Substitutions in a minibinder against FlgN

The starting design was a helical minibinder of 66 residues, modelled with its first two helices lying against a helical surface of the target, the FlgN protein from Flavobacteriia.

Target sequence: MKSKILKDWQNREKSIEELHNDSIVWISEINFIRDEIRFLEHLLKDNYIDCLSAGLYKKIETLVNQMSFERVAGKTLEIVIKEQEAVLSNLIKTNSVLSNKNYLDNHRKLEFEMDSFAAKYKRIKKEIFEIIENVMKQKEQKKLLS

Starting design: MSDREFLKRMARAYIKHEGLNYGKLVEFIASHLMDYGETDDPEEAREIAEEIVNEVLEEIEEEEEE

Every binding outcome here was computed from a predicted structure, and nothing was measured.

On binder helix 1, Phe6 and Met10 covered a largely nonpolar target patch that included Leu43, Phe129, Ile132 and Met136, while binder Ala13 and Tyr14 rested on target Phe39. From helix 2, Phe28 reached target Glu36, Phe39 and Phe129. Salt bridges surrounded this core, joining binder Arg9, Lys16, Glu18 and Lys24 to target Glu140, Asp46, Arg38 and Asp35, respectively. The binder's own Asp35 paired with target Lys122 and Lys125. Each round made substitutions in the incumbent, the best binder so far, and was judged against it.

Round 1. Arg9Met was predicted to be tolerated, with binding about unchanged. On helix 1, the arginine had formed a salt bridge with target Glu140. The uncharged methionine lay against target Gln84 and Asn106, with the binder in a different pose, so the comparison said little about the value of the bridge itself. The starting design remained the incumbent.

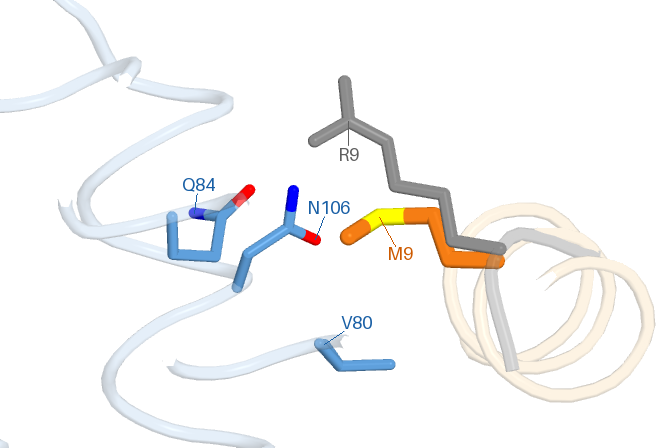
Arg9Met near target Val80, Gln84 and Asn106, with the old binder laid onto the new pose, the old side chain in gray, the new one in orange and target residues in blue. Each close-up shows one of several predicted models, with close polar atoms joined by dashes; the text counts only contacts that most of the models share.

Round 2. With Met1Gln/Phe28Trp, predicted affinity decreased. Met1, in the binder's opening loop, had touched target Met136 and Lys137, whereas glutamine found no lasting partner. The pose changed, and binder Trp28 met target Phe69, Ala73 and Thr76 in place of Glu36, Phe39 and Phe129. The larger indole may have fitted the original site poorly, although its effect could not be separated from that of Met1Gln. Neither was kept.

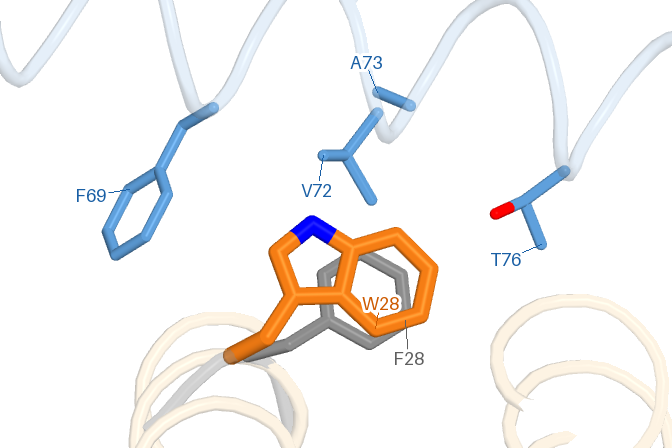
Phe28Trp with target Phe69, Val72, Ala73 and Thr76, the old binder superimposed on the new pose.

Round 3. Glu27Arg/Tyr36Met was predicted to boost binding greatly. Both positions lay on helix 2. Arg27 kept the glutamate's packing against target Phe32 and added a hydrogen bond to target Ser28. Tyr36 had leaned on target Lys126 and hydrogen-bonded to its backbone, while Met36 made no consistent contact. Binder Glu18 also came away from target Phe39. Arginine can lie along an aromatic ring while donating a hydrogen bond from its tip, which offered a plausible explanation, but removing the tyrosine may also have helped. The pair was carried forward in a new incumbent.

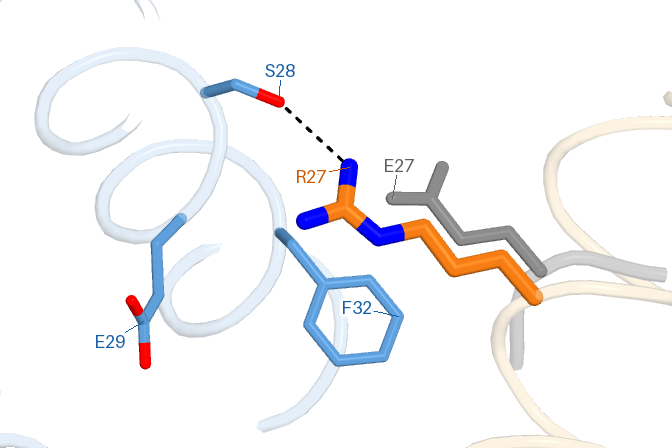
Glu27Arg beside target Ser28, Glu29 and Phe32.

Round 4. Predicted affinity decreased sharply with Arg9Trp/Ala13Leu. On helix 1, Trp9 exchanged the salt bridge to target Glu140 for packing against Leu43, Ile132 and Met136, and Leu13 touched target Phe39 as alanine had. Binder Met1 lost target Lys137, binder Met10 lost target Met136, and the bridge from binder Lys16 to target Asp46 disappeared. The added bulk may have displaced neighbours that already covered this surface. Both substitutions were dropped.

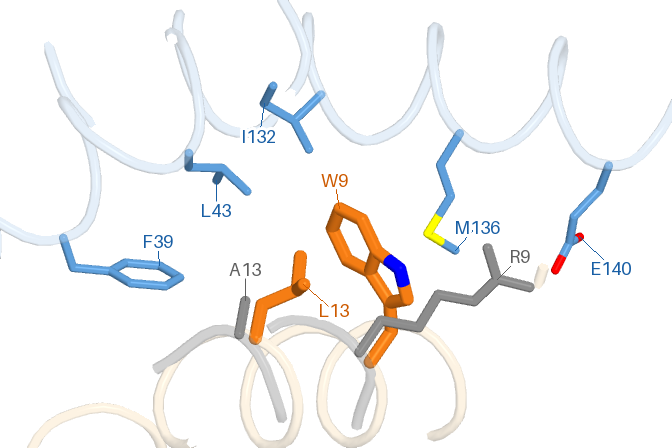
Arg9Trp/Ala13Leu with target Phe39, Leu43, Ile132, Met136 and Glu140.

Round 5. Phe6Tyr/Glu18Lys, both on helix 1, was predicted to be severely damaging. Tyr6 stayed against target Glu133 and Met136 but lost Phe129 and Ile132, perhaps because its hydroxyl was costly to bury among nonpolar side chains. Reversing the charge at binder position 18 replaced a salt bridge to target Arg38 with one to target Asp35 and added packing on Phe39. Those new contacts apparently did not offset the combined losses, and the incumbent stood.

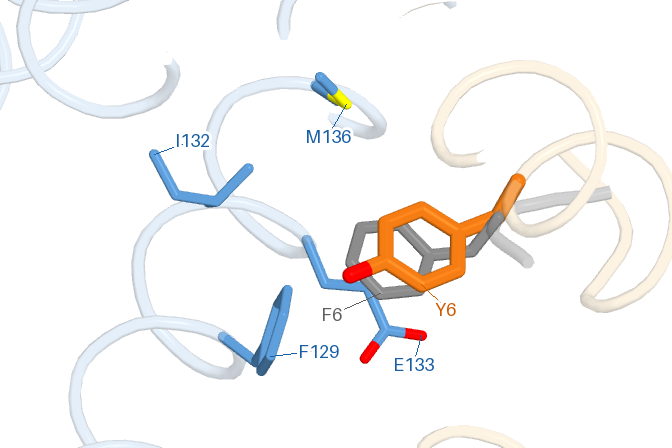
Phe6Tyr among target Phe129, Ile132, Glu133 and Met136.

Round 6. Phe28Leu was predicted to diminish binding. From the middle of helix 2, leucine still reached target Glu36, Phe39 and Phe129. Nearby, however, binder Arg27 lost its hydrogen bond to target Ser28, and binder Ser31 left target Phe32. Target Asp46 gained packing from binder His17 but lost its bridge to Lys16. This single substitution suggested that the broad phenyl ring seated helix 2 better than a smaller aliphatic group. Phe28 was retained.

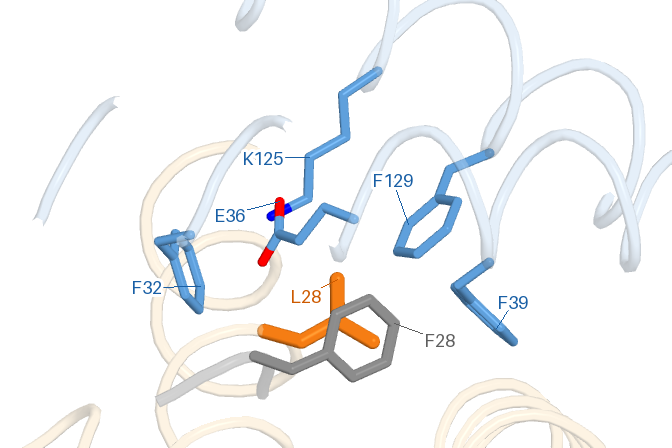
Phe28Leu with target Phe32, Glu36, Phe39, Lys125 and Phe129.

Round 7. Phe28Ile/Asp35Glu brought a large decrease in predicted affinity. Binder Ile28 kept target Glu36 and Phe39 but traded Phe129 for Phe32, and binder Phe6 also lost target Phe129. Further along helix 2, the longer Glu35 paired only with target Lys125, where aspartate had engaged Lys122 as well. New packing by binder Met10, His17 and Lys24 did not compensate. Either the poorer coverage of target Phe129 or the reduced charge pairing could have been responsible, and the variant was discarded.

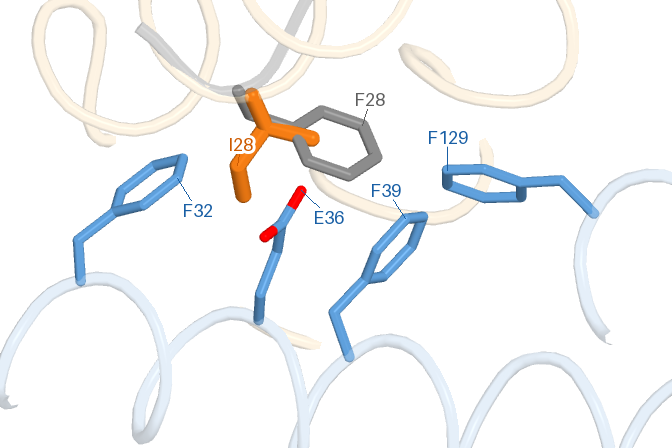
Phe28Ile with target Phe32, Glu36, Phe39 and Phe129.

Round 8. Tyr14Met/Arg27Tyr was predicted to be highly damaging. In the incumbent, Tyr14 on helix 1 had rested on target Phe39, and Arg27 on helix 2 had engaged target Ser28 and Phe32. The variant could not be placed reliably on the target, so there were no trustworthy new contacts to explain the result. The incumbent was unchanged.

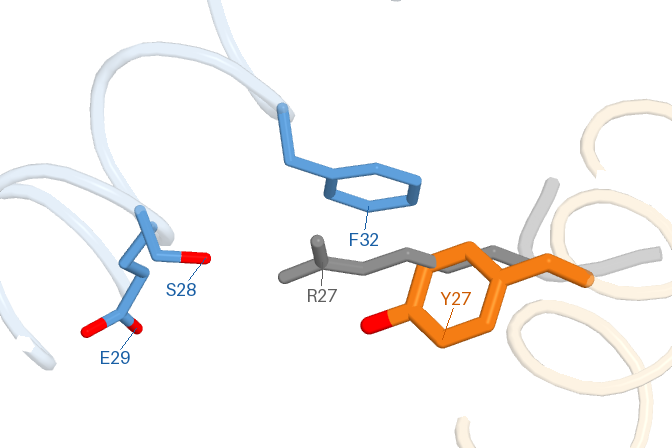
Arg27Tyr with target Ser28, Glu29 and Phe32.

Round 9. Met10Gln left predicted affinity about level. This helix 1 methionine had contacted target Leu43 and Met136, whereas glutamine contacted Leu43 and Phe129. Its similar length may have let it fill much the same space despite its polar end. The bridge from binder Lys16 to target Asp46 was lost without evident cost. With no clear gain, Met10 stayed.

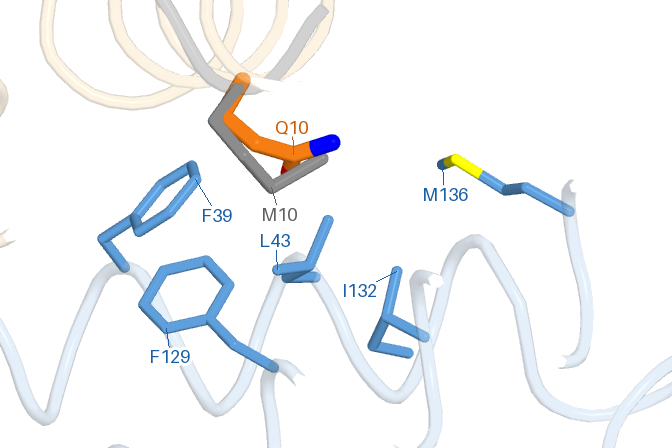
Met10Gln among target Phe39, Leu43, Phe129, Ile132 and Met136.

Round 10. Phe6Leu/Phe28Tyr was predicted to diminish binding greatly. The two phenylalanines had converged on target Phe129 from helices 1 and 2, and no dependable pose emerged once they were replaced. Shrinking one core side chain while adding a hydroxyl to the other plausibly disrupted the nonpolar centre, but there were no reliable contacts to confirm this. The pair was rejected.

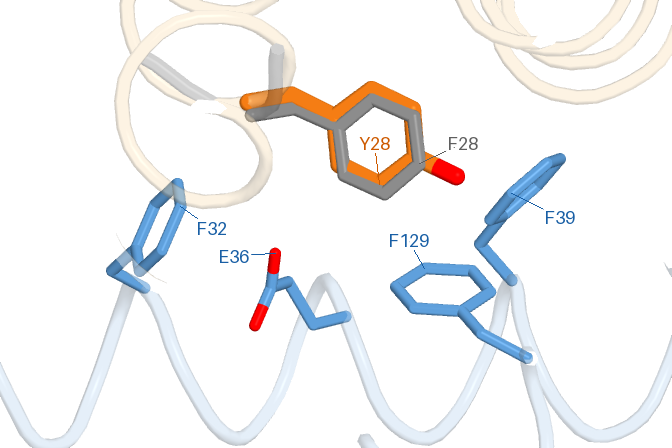
Phe28Tyr with target Phe32, Glu36, Phe39 and Phe129.

Round 11. With Glu18Tyr, predicted affinity decreased steeply. The glutamate, late in helix 1, had formed a salt bridge with target Arg38. Tyrosine instead packed against target Phe39 and hydrogen-bonded to the target backbone at Asp35 and Phe39. Because this substitution came alone, it suggested that an acid facing target Arg38 was worth more than the extra neutral contacts, a reading consistent with round 5. Glu18 was kept.

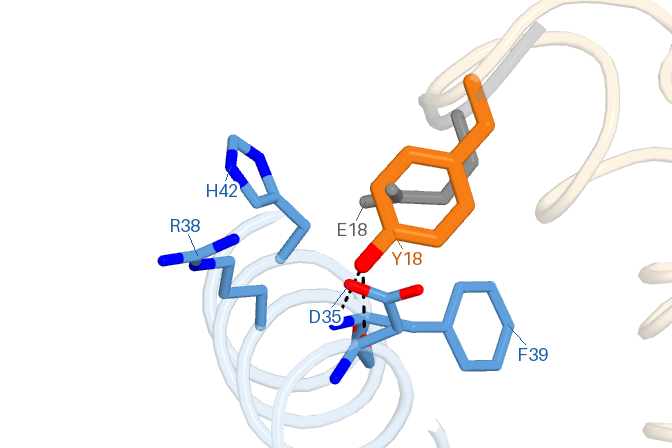
Glu18Tyr beside target Asp35, Arg38, Phe39 and His42.

Round 12. Lys24Ala/Pro42Gln was predicted to be damaging. Shortening Lys24 on helix 2 removed its salt bridge to target Asp35 and put no stable contact in its place. Position 42, on binder helix 3, had no regular target partner before or after. The missing bridge was the simpler explanation, although replacing proline could have affected the binder's own fold. Neither substitution went forward.

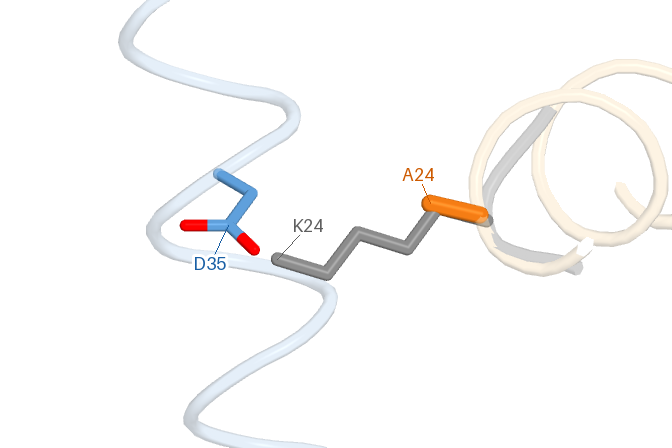
Lys24Ala opposite target Asp35.

Round 13. A large decrease in predicted affinity followed Arg9Tyr/Arg27Ser. Binder Tyr9 gave up target Glu140, settled against Leu43 and Met136, and hydrogen-bonded to Asn47. Binder Ser27 still touched target Phe32 but lacked the hydrogen bond to Ser28. Binder Met1, His17 and Glu18 gained contacts, yet Met1 lost target Lys137 and binder Met10 lost target Met136, just as in round 4. That repetition hinted that an aromatic ring at position 9 disturbed its neighbours, though neither round tested one alone. The incumbent held.

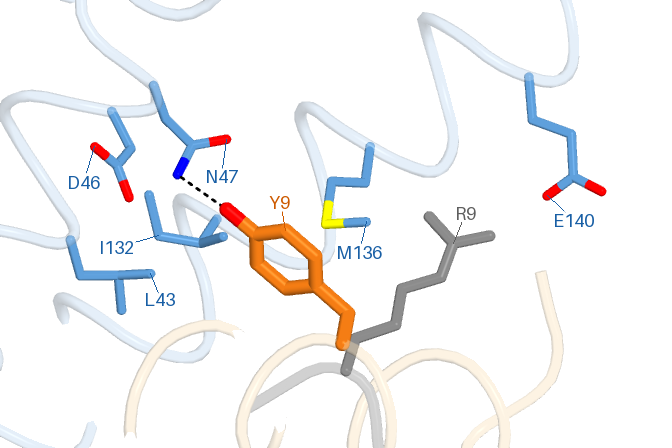
Arg9Tyr with target Leu43, Asp46, Asn47, Ile132, Met136 and Glu140.

Round 14. His17Val/Val53Ala was predicted to be advantageous. On helix 1, Val17 gave up the histidine's hydrogen bond to target Asp46, kept its packing against Phe39 and His42, and also reached Arg38. Binder Lys16 lost its bridge to target Asp46, and binder Glu18 came against target Asp35 despite their like charges. A compact nonpolar side chain may have fitted more snugly beside target Phe39. Position 53 on helix 3 made no persistent target contact in either form, but an indirect contribution could not be excluded. This variant became the incumbent.

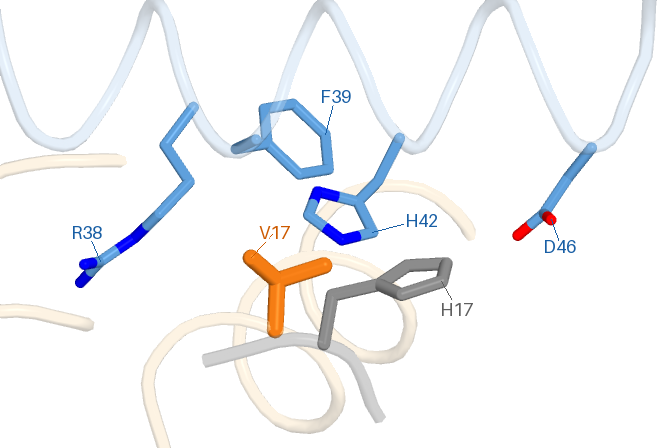
His17Val with target Arg38, Phe39, His42 and Asp46.

Round 15. Predicted affinity increased with His32Tyr. Both side chains packed from helix 2 onto target Phe129, but with tyrosine present, binder Met36 also reached that ring and binder Asp3 gained a salt bridge to target Lys137. The larger aromatic side chain probably covered target Phe129 more fully and may have adjusted how the binder sat. Tyr32 was adopted into the incumbent.

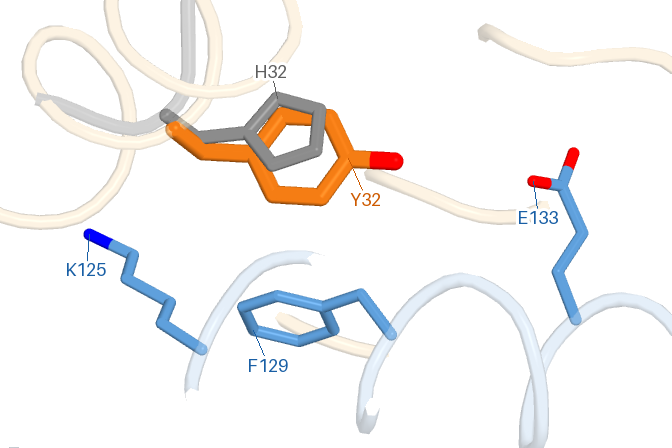
His32Tyr beside target Lys125, Phe129 and Glu133.

Round 16. Phe6Leu/Ser31Ala was predicted to diminish binding. On helix 1, Leu6 kept target Glu133 and Met136 but lost Phe129 and Ile132, as tyrosine had in round 5. On helix 2, Ala31 still touched target Phe32 but had no hydroxyl to bond with Lys125. Binder Met10 lost target Met136, and binder Met1 shifted from target Lys137 to Glu140. Target Glu133 gained a hydrogen bond from binder Tyr32 and was no longer near the like charge of binder Asp3, but these changes apparently failed to offset the losses. Either substitution could have contributed, and both were set aside.

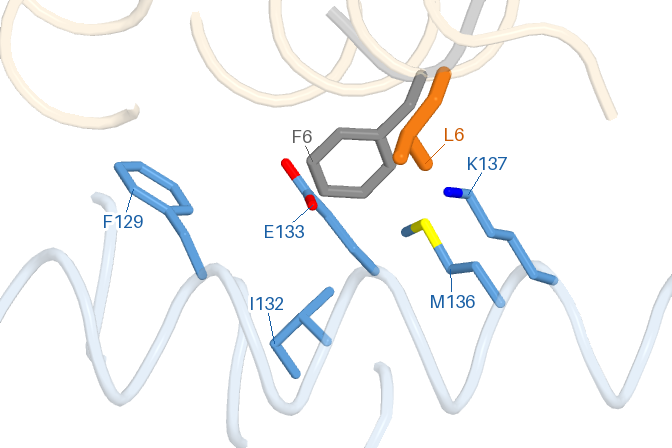
Phe6Leu with target Phe129, Ile132, Glu133, Met136 and Lys137.

The best design overall was the incumbent from round 15, carrying His17Val/Glu27Arg/His32Tyr/Tyr36Met/Val53Ala. Its predicted affinity was far above that of the starting design, and its interface was modelled with confidence.

Final design: MSDREFLKRMARAYIKVEGLNYGKLVRFIASYLMDMGETDDPEEAREIAEEIANEVLEEIEEEEEE

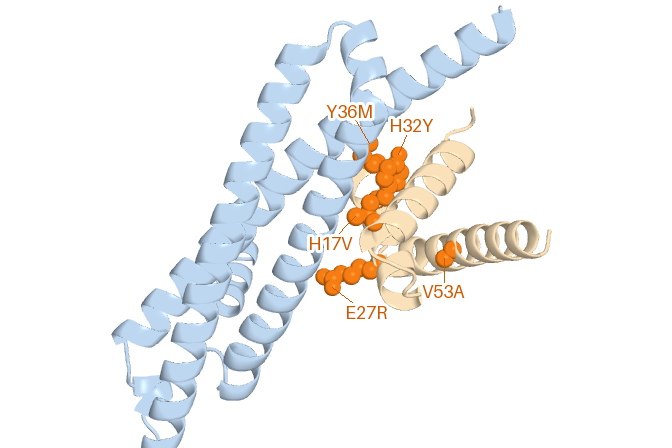
The whole final complex, with the target in pale blue, the binder in pale orange and side chains that differ from the start as orange spheres.

The predictions favored a binder that closely covered target Phe39, Phe129 and the adjoining nonpolar surface. Phenylalanine was preferred at binder positions 6 and 28: every variant replacing either fared worse, although only Phe28Leu was tested alone. Tyrosine at 32 was the one gain traced to a single substitution. A compact valine at 17 and an arginine at 27, reaching target Ser28 and Phe32, each belonged to a favored pair, with Ala53 and Met36 respectively. Binder position 10 accepted either methionine or glutamine.

Around that core, the predictions favored complementary charges, most clearly binder Glu18 facing target Arg38. Paired substitutions gave more tentative support to binder Lys24 facing target Asp35 and binder Asp35 facing target Lys122 and Lys125, while contacts with target Asp46 appeared dispensable. The predictions argued against added bulk around binder positions 9 and 13, against smaller, larger or more polar replacements for the core phenylalanines, and against trading the acid at position 18 for extra packing.